# A Nanobody Against a Tail Assembly Chaperone

The target is a tail assembly chaperone from Hyphomicrobiales, possibly a single domain of it: MEQIPDEPEPLPGAELYLSAFHDLSGDRQYGAMGGAGPIPWLALDRWAGRAGLDGDDFDRLVRMVRAVDAEWLADQAERAEAERQRQKRD

The starting binder is a 118-residue nanobody, numbered sequentially along its chain: QVKLEESGGGLVQAGGSLRLSCAASGSTSRIIIVGWFRQAPGKEREFVADIIIKSGDTYYADSVKGRFTIYRDNYKNTVYLQMNSLKPEDTAVYYCNALVSLELESYWGQGTQVTVSS

The target site has two sides. A loop through Pro12 and Gly13 leads into a helix bearing Ala14, Glu15, Leu18, Phe21 and His22, which the binder meets with CDR3 and its framework. A helical stretch from Asp56 to Asp75, mixing charges with nonpolar Met64, Ala67 and Val68, chiefly faces CDR1 and CDR2.

All structures and binding changes here are computed, and none has been confirmed by measurement. Each step modifies the working design, the best sequence so far, and is compared with it. Substitutions always refer to the binder.

## Step 1. Leu99Asn

According to the prediction, Leu99Asn in CDR3 binds worse than the working design. Leucine rests against the target's Ala14, Leu18 and Val68, whereas asparagine only grazes Ala14, Leu18 and Met64. Binder Asn97 also loses its hydrogen bond to the Ala14 backbone. The amide apparently gives up nonpolar contact without finding a polar partner. Leu99 stays.

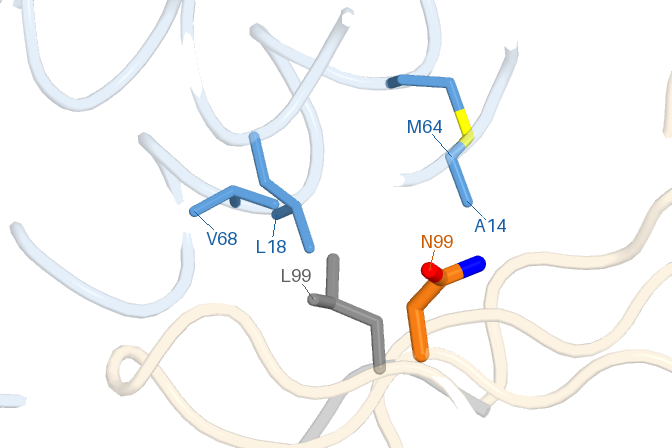
Leu99Asn beside target Ala14, Leu18, Met64 and Val68, with the old side chain gray, the new one orange and the target's residues blue. In every panel, a dashed line is a polar contact in that particular model; some don't hold up in repeat predictions, and the text doesn't count them.

## Step 2. Ile33Val

With Ile33Val in CDR1, the modelled interaction keeps about the same strength. Both side chains lie against target Met64, so the extra carbon of isoleucine seems to add little. With no gain, the working design is unchanged.

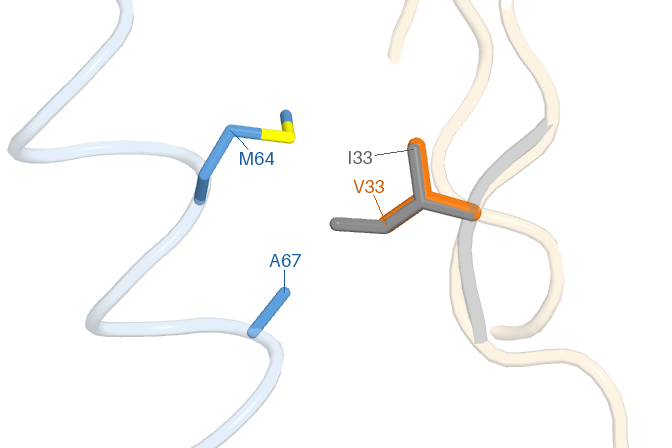
Ile33Val near target Met64 and Ala67, with the old binder laid onto the new pose.

## Step 3. Ile52Val, Lys54Asn, Asp57Lys and Leu104Val

Predicted affinity is far lower with these substitutions, three in CDR2 and one in CDR3. The variant cannot be placed reliably on the target, so only the old contacts are known. Binder Ile52 covered Arg63, Met64 and Ala67, and Leu104 covered Leu18, Phe21 and His22. Binder Lys54 and Asp57 formed salt bridges with Glu71 and Arg63, respectively. Lysine at 57 could repel Arg63, but no single cause is isolated. The set is dropped.

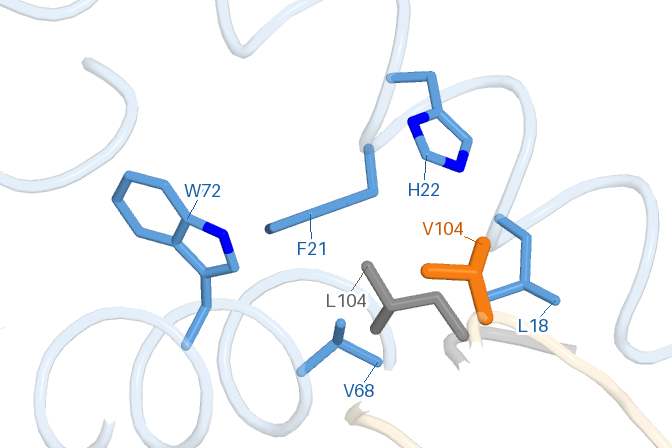
Leu104Val among target Leu18, Phe21, His22, Val68 and Trp72.

## Step 4. Ser55Asp

Ser55Asp in CDR2 is computed to be a roughly neutral change. Neither residue makes lasting contact with the target. Elsewhere, binder Asp50 gains a salt bridge to Arg60 while binder Lys54 loses its own to Glu71, perhaps an even exchange. Ser55 remains.

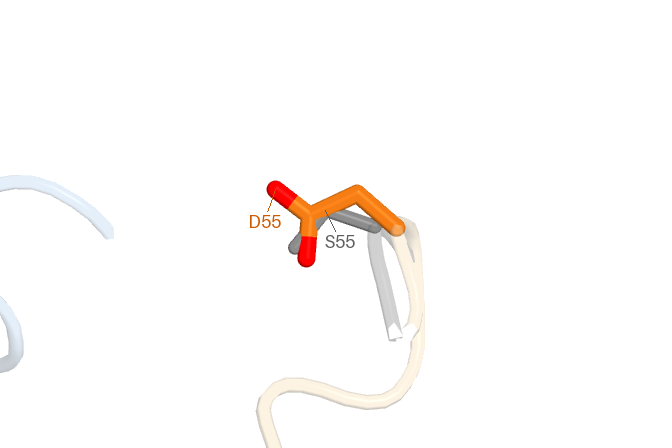
Ser55Asp, with no target residue close enough to be drawn.

## Step 5. Ser101Thr

The Ser101Thr variant, altered in CDR3, is predicted to bind much like the working design. Serine and threonine both just brush target Glu71, so the added methyl group finds little to do. Binder Leu99 slips off Val68 without evident cost. The substitution is not adopted.

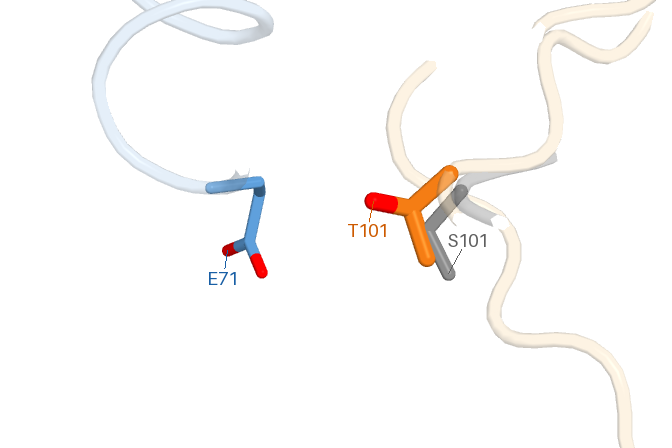
Ser101Thr beside target Glu71, with the old binder laid onto the new pose.

## Step 6. Tyr59Gly

Tyr59Gly in CDR2 greatly strengthens the modelled interaction. Tyrosine hydrogen-bonded to target Asp56 and leaned on Arg63, which glycine scarcely reaches. Binder Lys54 loses its salt bridge, and Asp57 its backbone hydrogen bond to Arg63. Across the site, however, binder Ile33 now meets Tyr17 and Ser106 settles against Glu15. The ring may have kept the nanobody from seating well, despite its own contacts. This variant becomes the working design.

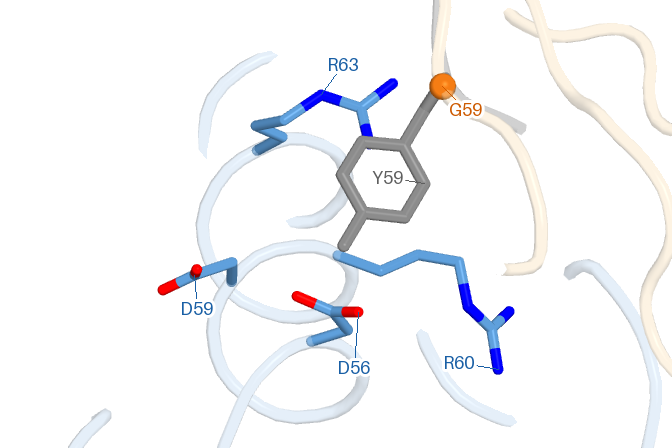
Tyr59Gly facing target Asp56, Asp59, Arg60 and Arg63.

## Step 7. Arg30Thr, Ile32Val, Ser101Arg and Leu104Pro

These substitutions in CDR1 and CDR3 lower the predicted affinity. Thr30 gives up the arginine's salt bridge to target Glu71, while Val32 still touches Ala67 and Glu71. Arg101 adds salt bridges to Glu71 and Glu78. Pro104 hardly reaches Leu18, where leucine covered both Leu18 and Phe21. The new charge pairs may not repay the lost nonpolar contact, though the effects cannot be separated. None is kept.

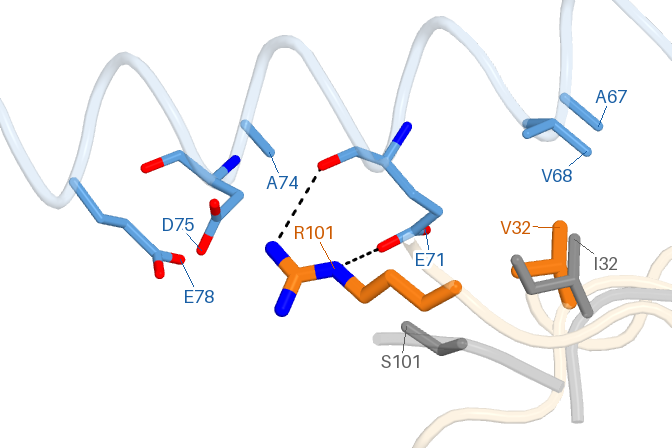
Ile32Val and Ser101Arg near target Ala67, Glu71, Asp75 and Glu78.

## Step 8. Ser106Trp

By prediction, Ser106Trp in CDR3 makes a far worse binder. Serine touched target Ala14 and Glu15 and hydrogen-bonded to the latter. Tryptophan instead lies on Ala14 and bonds to its backbone, while binder Asn97 and Leu99 both lose their hold on that residue. With these neighbors, the indole seems to displace useful contacts. The working design keeps Ser106.

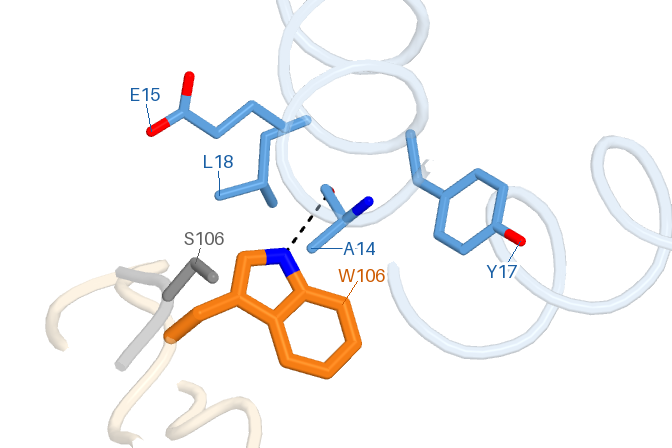
Ser106Trp beside target Ala14, Glu15, Tyr17 and Leu18.

## Step 9. Asn97Ser

The calculation has Asn97Ser, in CDR3, binding far more weakly. Asparagine's hydrogen bond to the backbone of target Ala14 disappears, and serine, probably too short, makes no stable contact. Binder Ser106 also loses its bond to Glu15. Salt bridges gained in CDR2 evidently do not compensate, and Asn97 stays.

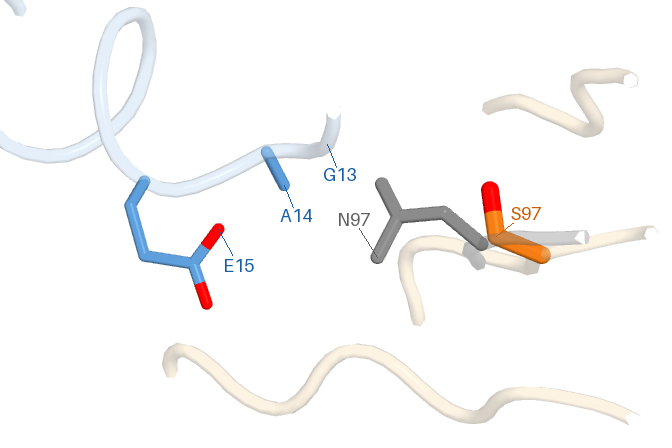
Asn97Ser near target Gly13, Ala14 and Glu15.

## Step 10. Asp50Arg

With Asp50Arg in CDR2, the computed interaction loses much of its strength, and no dependable binding geometry emerges. Aspartate paired with target Arg63 and lay against Met64. Arginine would put a larger, positive group beside Arg60 and Arg63, so repulsion and crowding are plausible causes. Asp50 is retained.

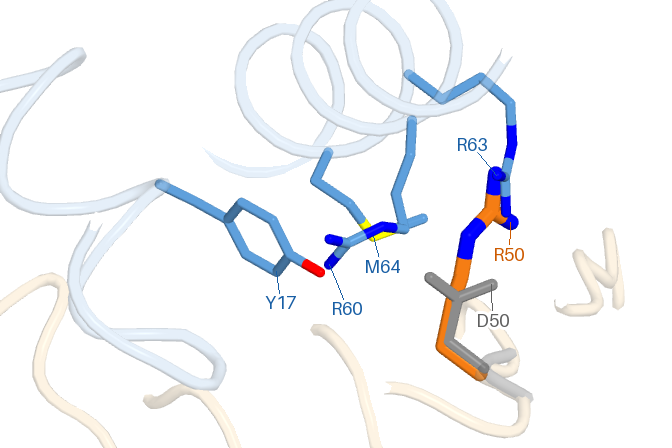
Asp50Arg near target Tyr17, Arg60, Arg63 and Met64, with the variant laid onto the earlier design's pose.

## Step 11. Ile33Trp

Affinity is expected to be lower with Ile33Trp. Isoleucine touched target Tyr17 and Met64. Tryptophan trades Tyr17 for Ala14, and binder Asp50 and Ile52 come away from Met64. Since valine was tolerated, the bulk of the ring is a likely problem. Ile33 stays.

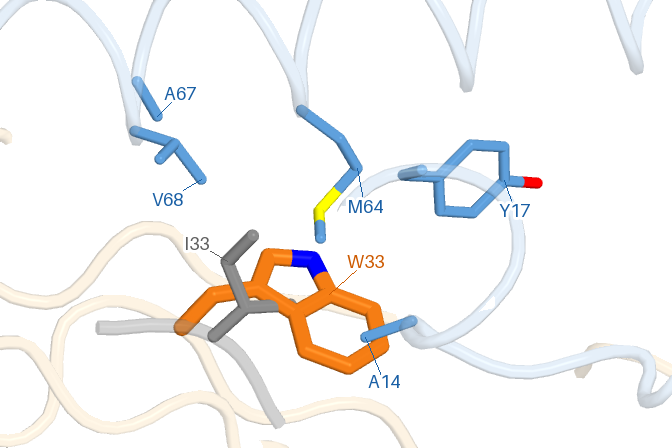
Ile33Trp among target Ala14, Tyr17, Met64, Ala67 and Val68.

## Step 12. Asn97His

Asn97His is predicted to be a strongly unfavorable change. Histidine loses the bond to the target's Ala14 backbone and finds no lasting replacement, and binder Ile33 leaves Tyr17. The imidazole can form hydrogen bonds, but presumably not with the geometry needed here. It is not carried forward.

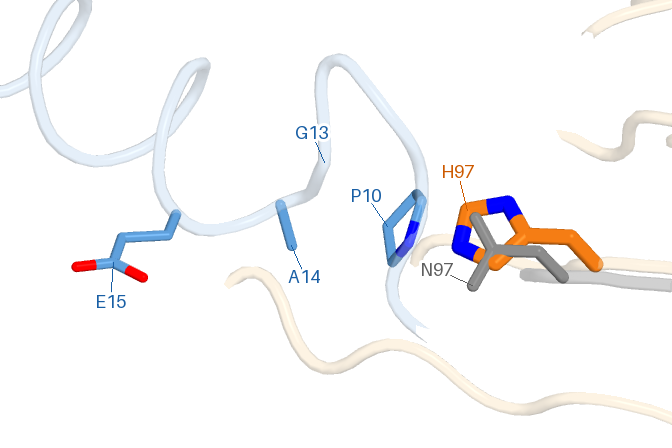
Asn97His near target Pro10, Gly13, Ala14 and Glu15.

## Step 13. Asn97Thr

According to the prediction, Asn97Thr binds far worse. Threonine rests on target Leu11 instead of bonding to Ala14, and the nanobody shifts, taking its Phe37 off Gly13 and its Ile33 off Tyr17. Serine, histidine and threonine all miss the same backbone bond, which suggests that it anchors this side of the interface. Asn97 remains.

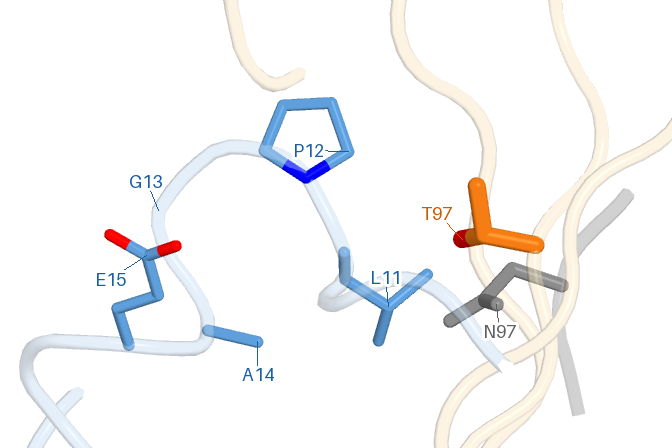
Asn97Thr beside target Leu11, Pro12, Gly13, Ala14 and Glu15.

## Step 14. Glu105Lys

The modelled interaction gains strength with Glu105Lys in CDR3. Both residues merely skim target Leu18 and nothing else changes, so the contacts do not explain the gain. Longer-range attraction to a target of net negative charge is one possibility. Lys105 joins the working design.

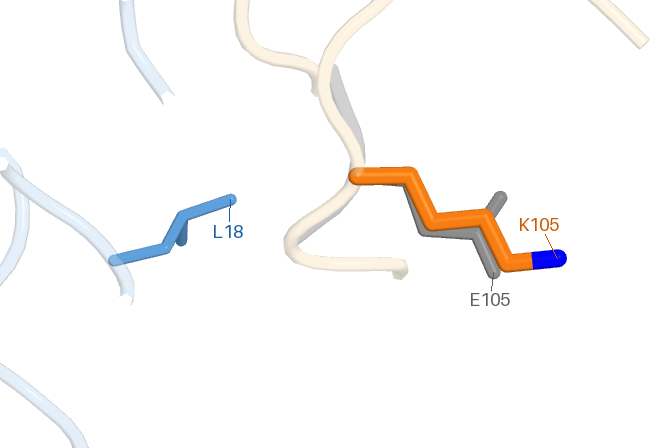
Glu105Lys beside target Leu18.

## Step 15. Gly59Tyr, Leu102Pro, Glu103Pro and Lys105Glu

Predicted affinity is far lower for this combination. Tyr59 regains its bond to target Asp56 and presses on the target's Asp59, Arg60 and Arg63. Pro102 loses leucine's contact with Asp75, position 103 stays clear of the target, and Glu105 still skims Leu18. Binder Trp108 leaves Pro12 and Gly13. Undoing two earlier gains could account for the loss, leaving the prolines' share unknown. The set is discarded.

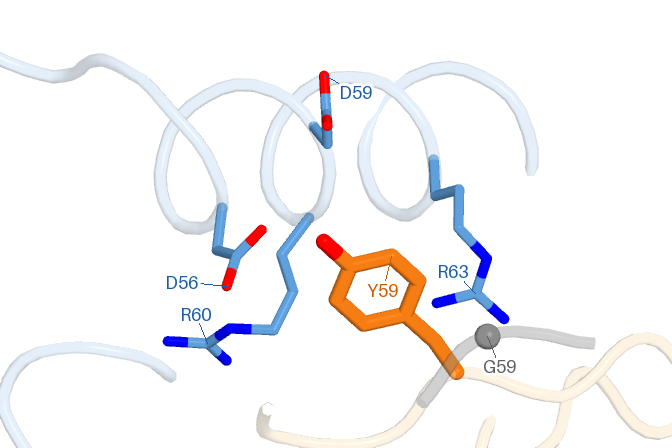
Gly59Tyr facing target Asp56, Asp59, Arg60 and Arg63.

## Step 16. Asn97Asp, Leu99Ser, Leu102Pro and Ser106Trp

Together, these CDR3 substitutions are computed to make a better binder. Asp97, shaped much like asparagine, preserves the bond to the target's Ala14 backbone. Ser99 gives up leucine's nonpolar contacts but touches and hydrogen-bonds to Tyr17. Trp106 spreads over Ala14, Glu15 and Leu18, while Pro102 only grazes Asp75. The binder's framework residues Phe37 and Arg45 gain contact with Pro12.

Tryptophan alone was unfavorable in step 8. The smaller residue at 99 may now leave it room, although no variant tests that pair by itself. All four substitutions enter the working design.

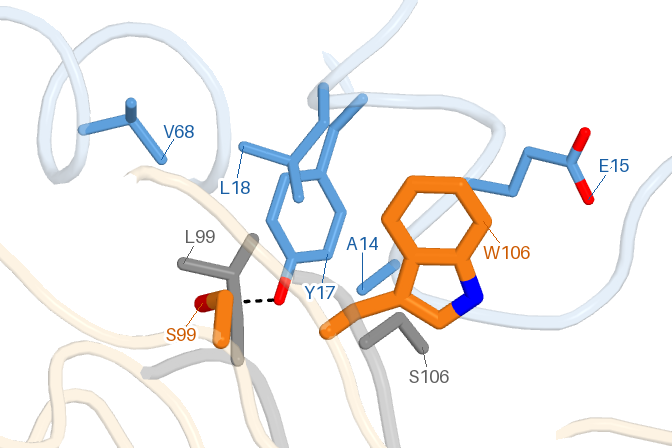
Ser106Trp and Leu99Ser among target Ala14, Glu15, Tyr17, Leu18 and Val68.

## Step 17. Gly59Tyr, Asp97Asn, Ser99Leu and Trp106Ser

This variant is predicted to bind far worse. Tyr59 again bonds to target Asp56, Asn97 holds the Ala14 backbone, and Leu99 covers Ala14, Tyr17, Leu18 and Val68. Ser106 swaps the indole's broad contact for a hydrogen bond to Glu15. Binder Arg45 leaves Pro12, and Asp50 loses its salt bridge to Arg60. The result fits steps 6 and 16 without singling out one reversal, and the working design stands.

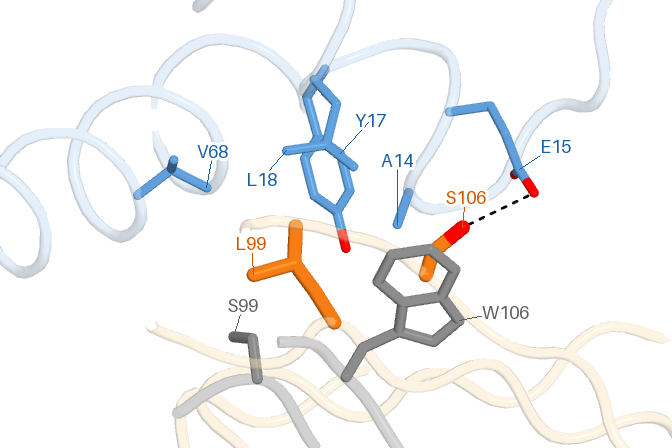
Ser99Leu and Trp106Ser among target Ala14, Glu15, Tyr17, Leu18 and Val68.

## Step 18. Ser99Phe

Ser99Phe sharply weakens the modelled interaction. Phenylalanine abandons target Tyr17 for Leu18 and Val68, the nanobody moves, and its Asp97 loses the bond to Ala14. There is probably too little space for this ring alongside binder Trp106. Ser99 is kept.

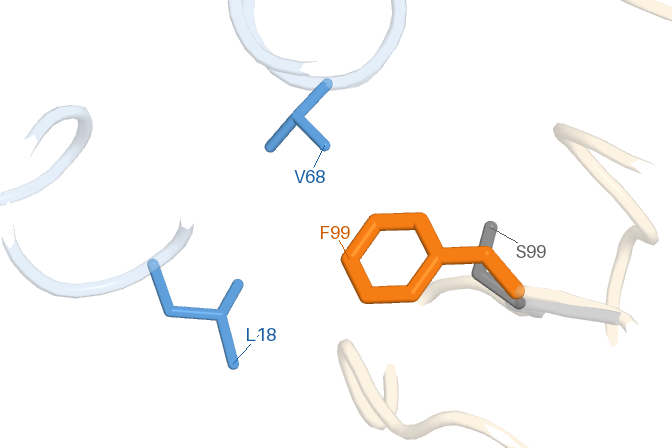
Ser99Phe against target Leu18 and Val68, with the old binder laid onto the new pose.

## Step 19. Ile33Glu

Computed affinity is far lower with Ile33Glu. Glutamate still touches target Tyr17 and Met64 and even hydrogen-bonds to Tyr17, but it loses Ala67. Burying a carboxylate on this largely nonpolar patch likely costs more than the bond returns. Ile33 stays.

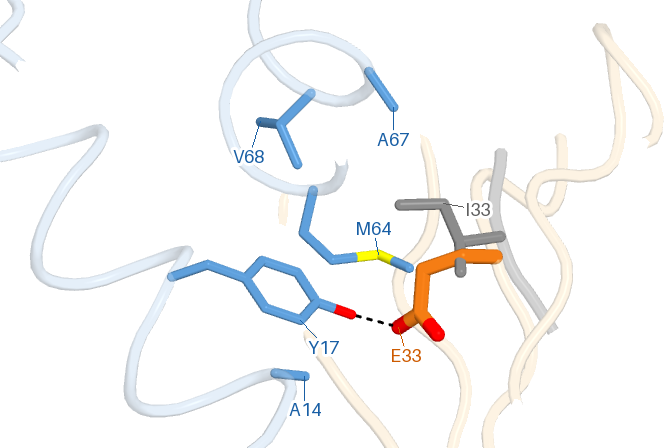
Ile33Glu among target Ala14, Tyr17, Met64, Ala67 and Val68.

## What the target favors

The best design is that of step 16, carrying Tyr59Gly, Asn97Asp, Leu99Ser, Leu102Pro, Glu105Lys and Ser106Trp. It has a confidently modelled interface and is predicted to bind far better than the starting nanobody.

Its sequence is: QVKLEESGGGLVQAGGSLRLSCAASGSTSRIIIVGWFRQAPGKEREFVADIIIKSGDTGYADSVKGRFTIYRDNYKNTVYLQMNSLKPEDTAVYYCDASVSPELKWYWGQGTQVTVSS

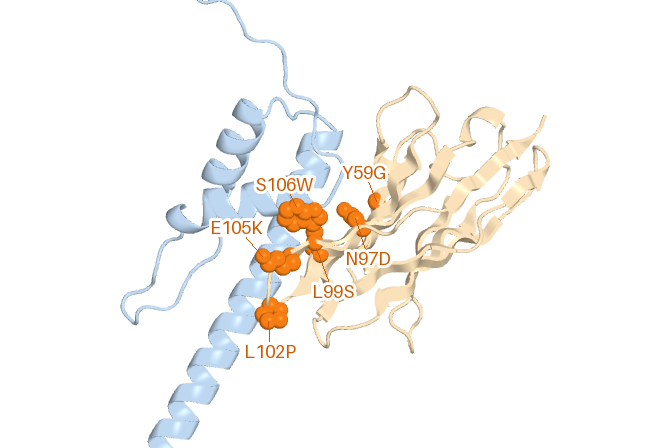
The whole final complex, with the target pale blue, the binder pale orange and the side chains that differ from the start as orange spheres.

Around target Ala14, the predictions favor asparagine or aspartate at binder position 97, bonded to the backbone. They also favor Ser99, which reaches Tyr17, together with Trp106 over Ala14, Glu15 and Leu18, as part of a jointly changed CDR3. Target Met64 suits a modest aliphatic residue at 33, and binder Leu104 covers Phe21, His22 and Val68.

Charges around this center are mostly complementary. Binder Asp50 and Asp57 meet the target's arginine patch at 60 and 63, while binder Arg30 and Lys54 meet Glu71, though the Lys54 bridge comes and goes without tracking the outcome. Glycine is favored over tyrosine at 59, and lysine over glutamate at 105.

The predictions argue against arginine at 50, tryptophan or glutamate at 33, and serine, threonine or histidine at 97. They also disfavor asparagine at 99 and large side chains at both 99 and 106. In these models, a new contact seldom pays when it unseats the neighboring ones.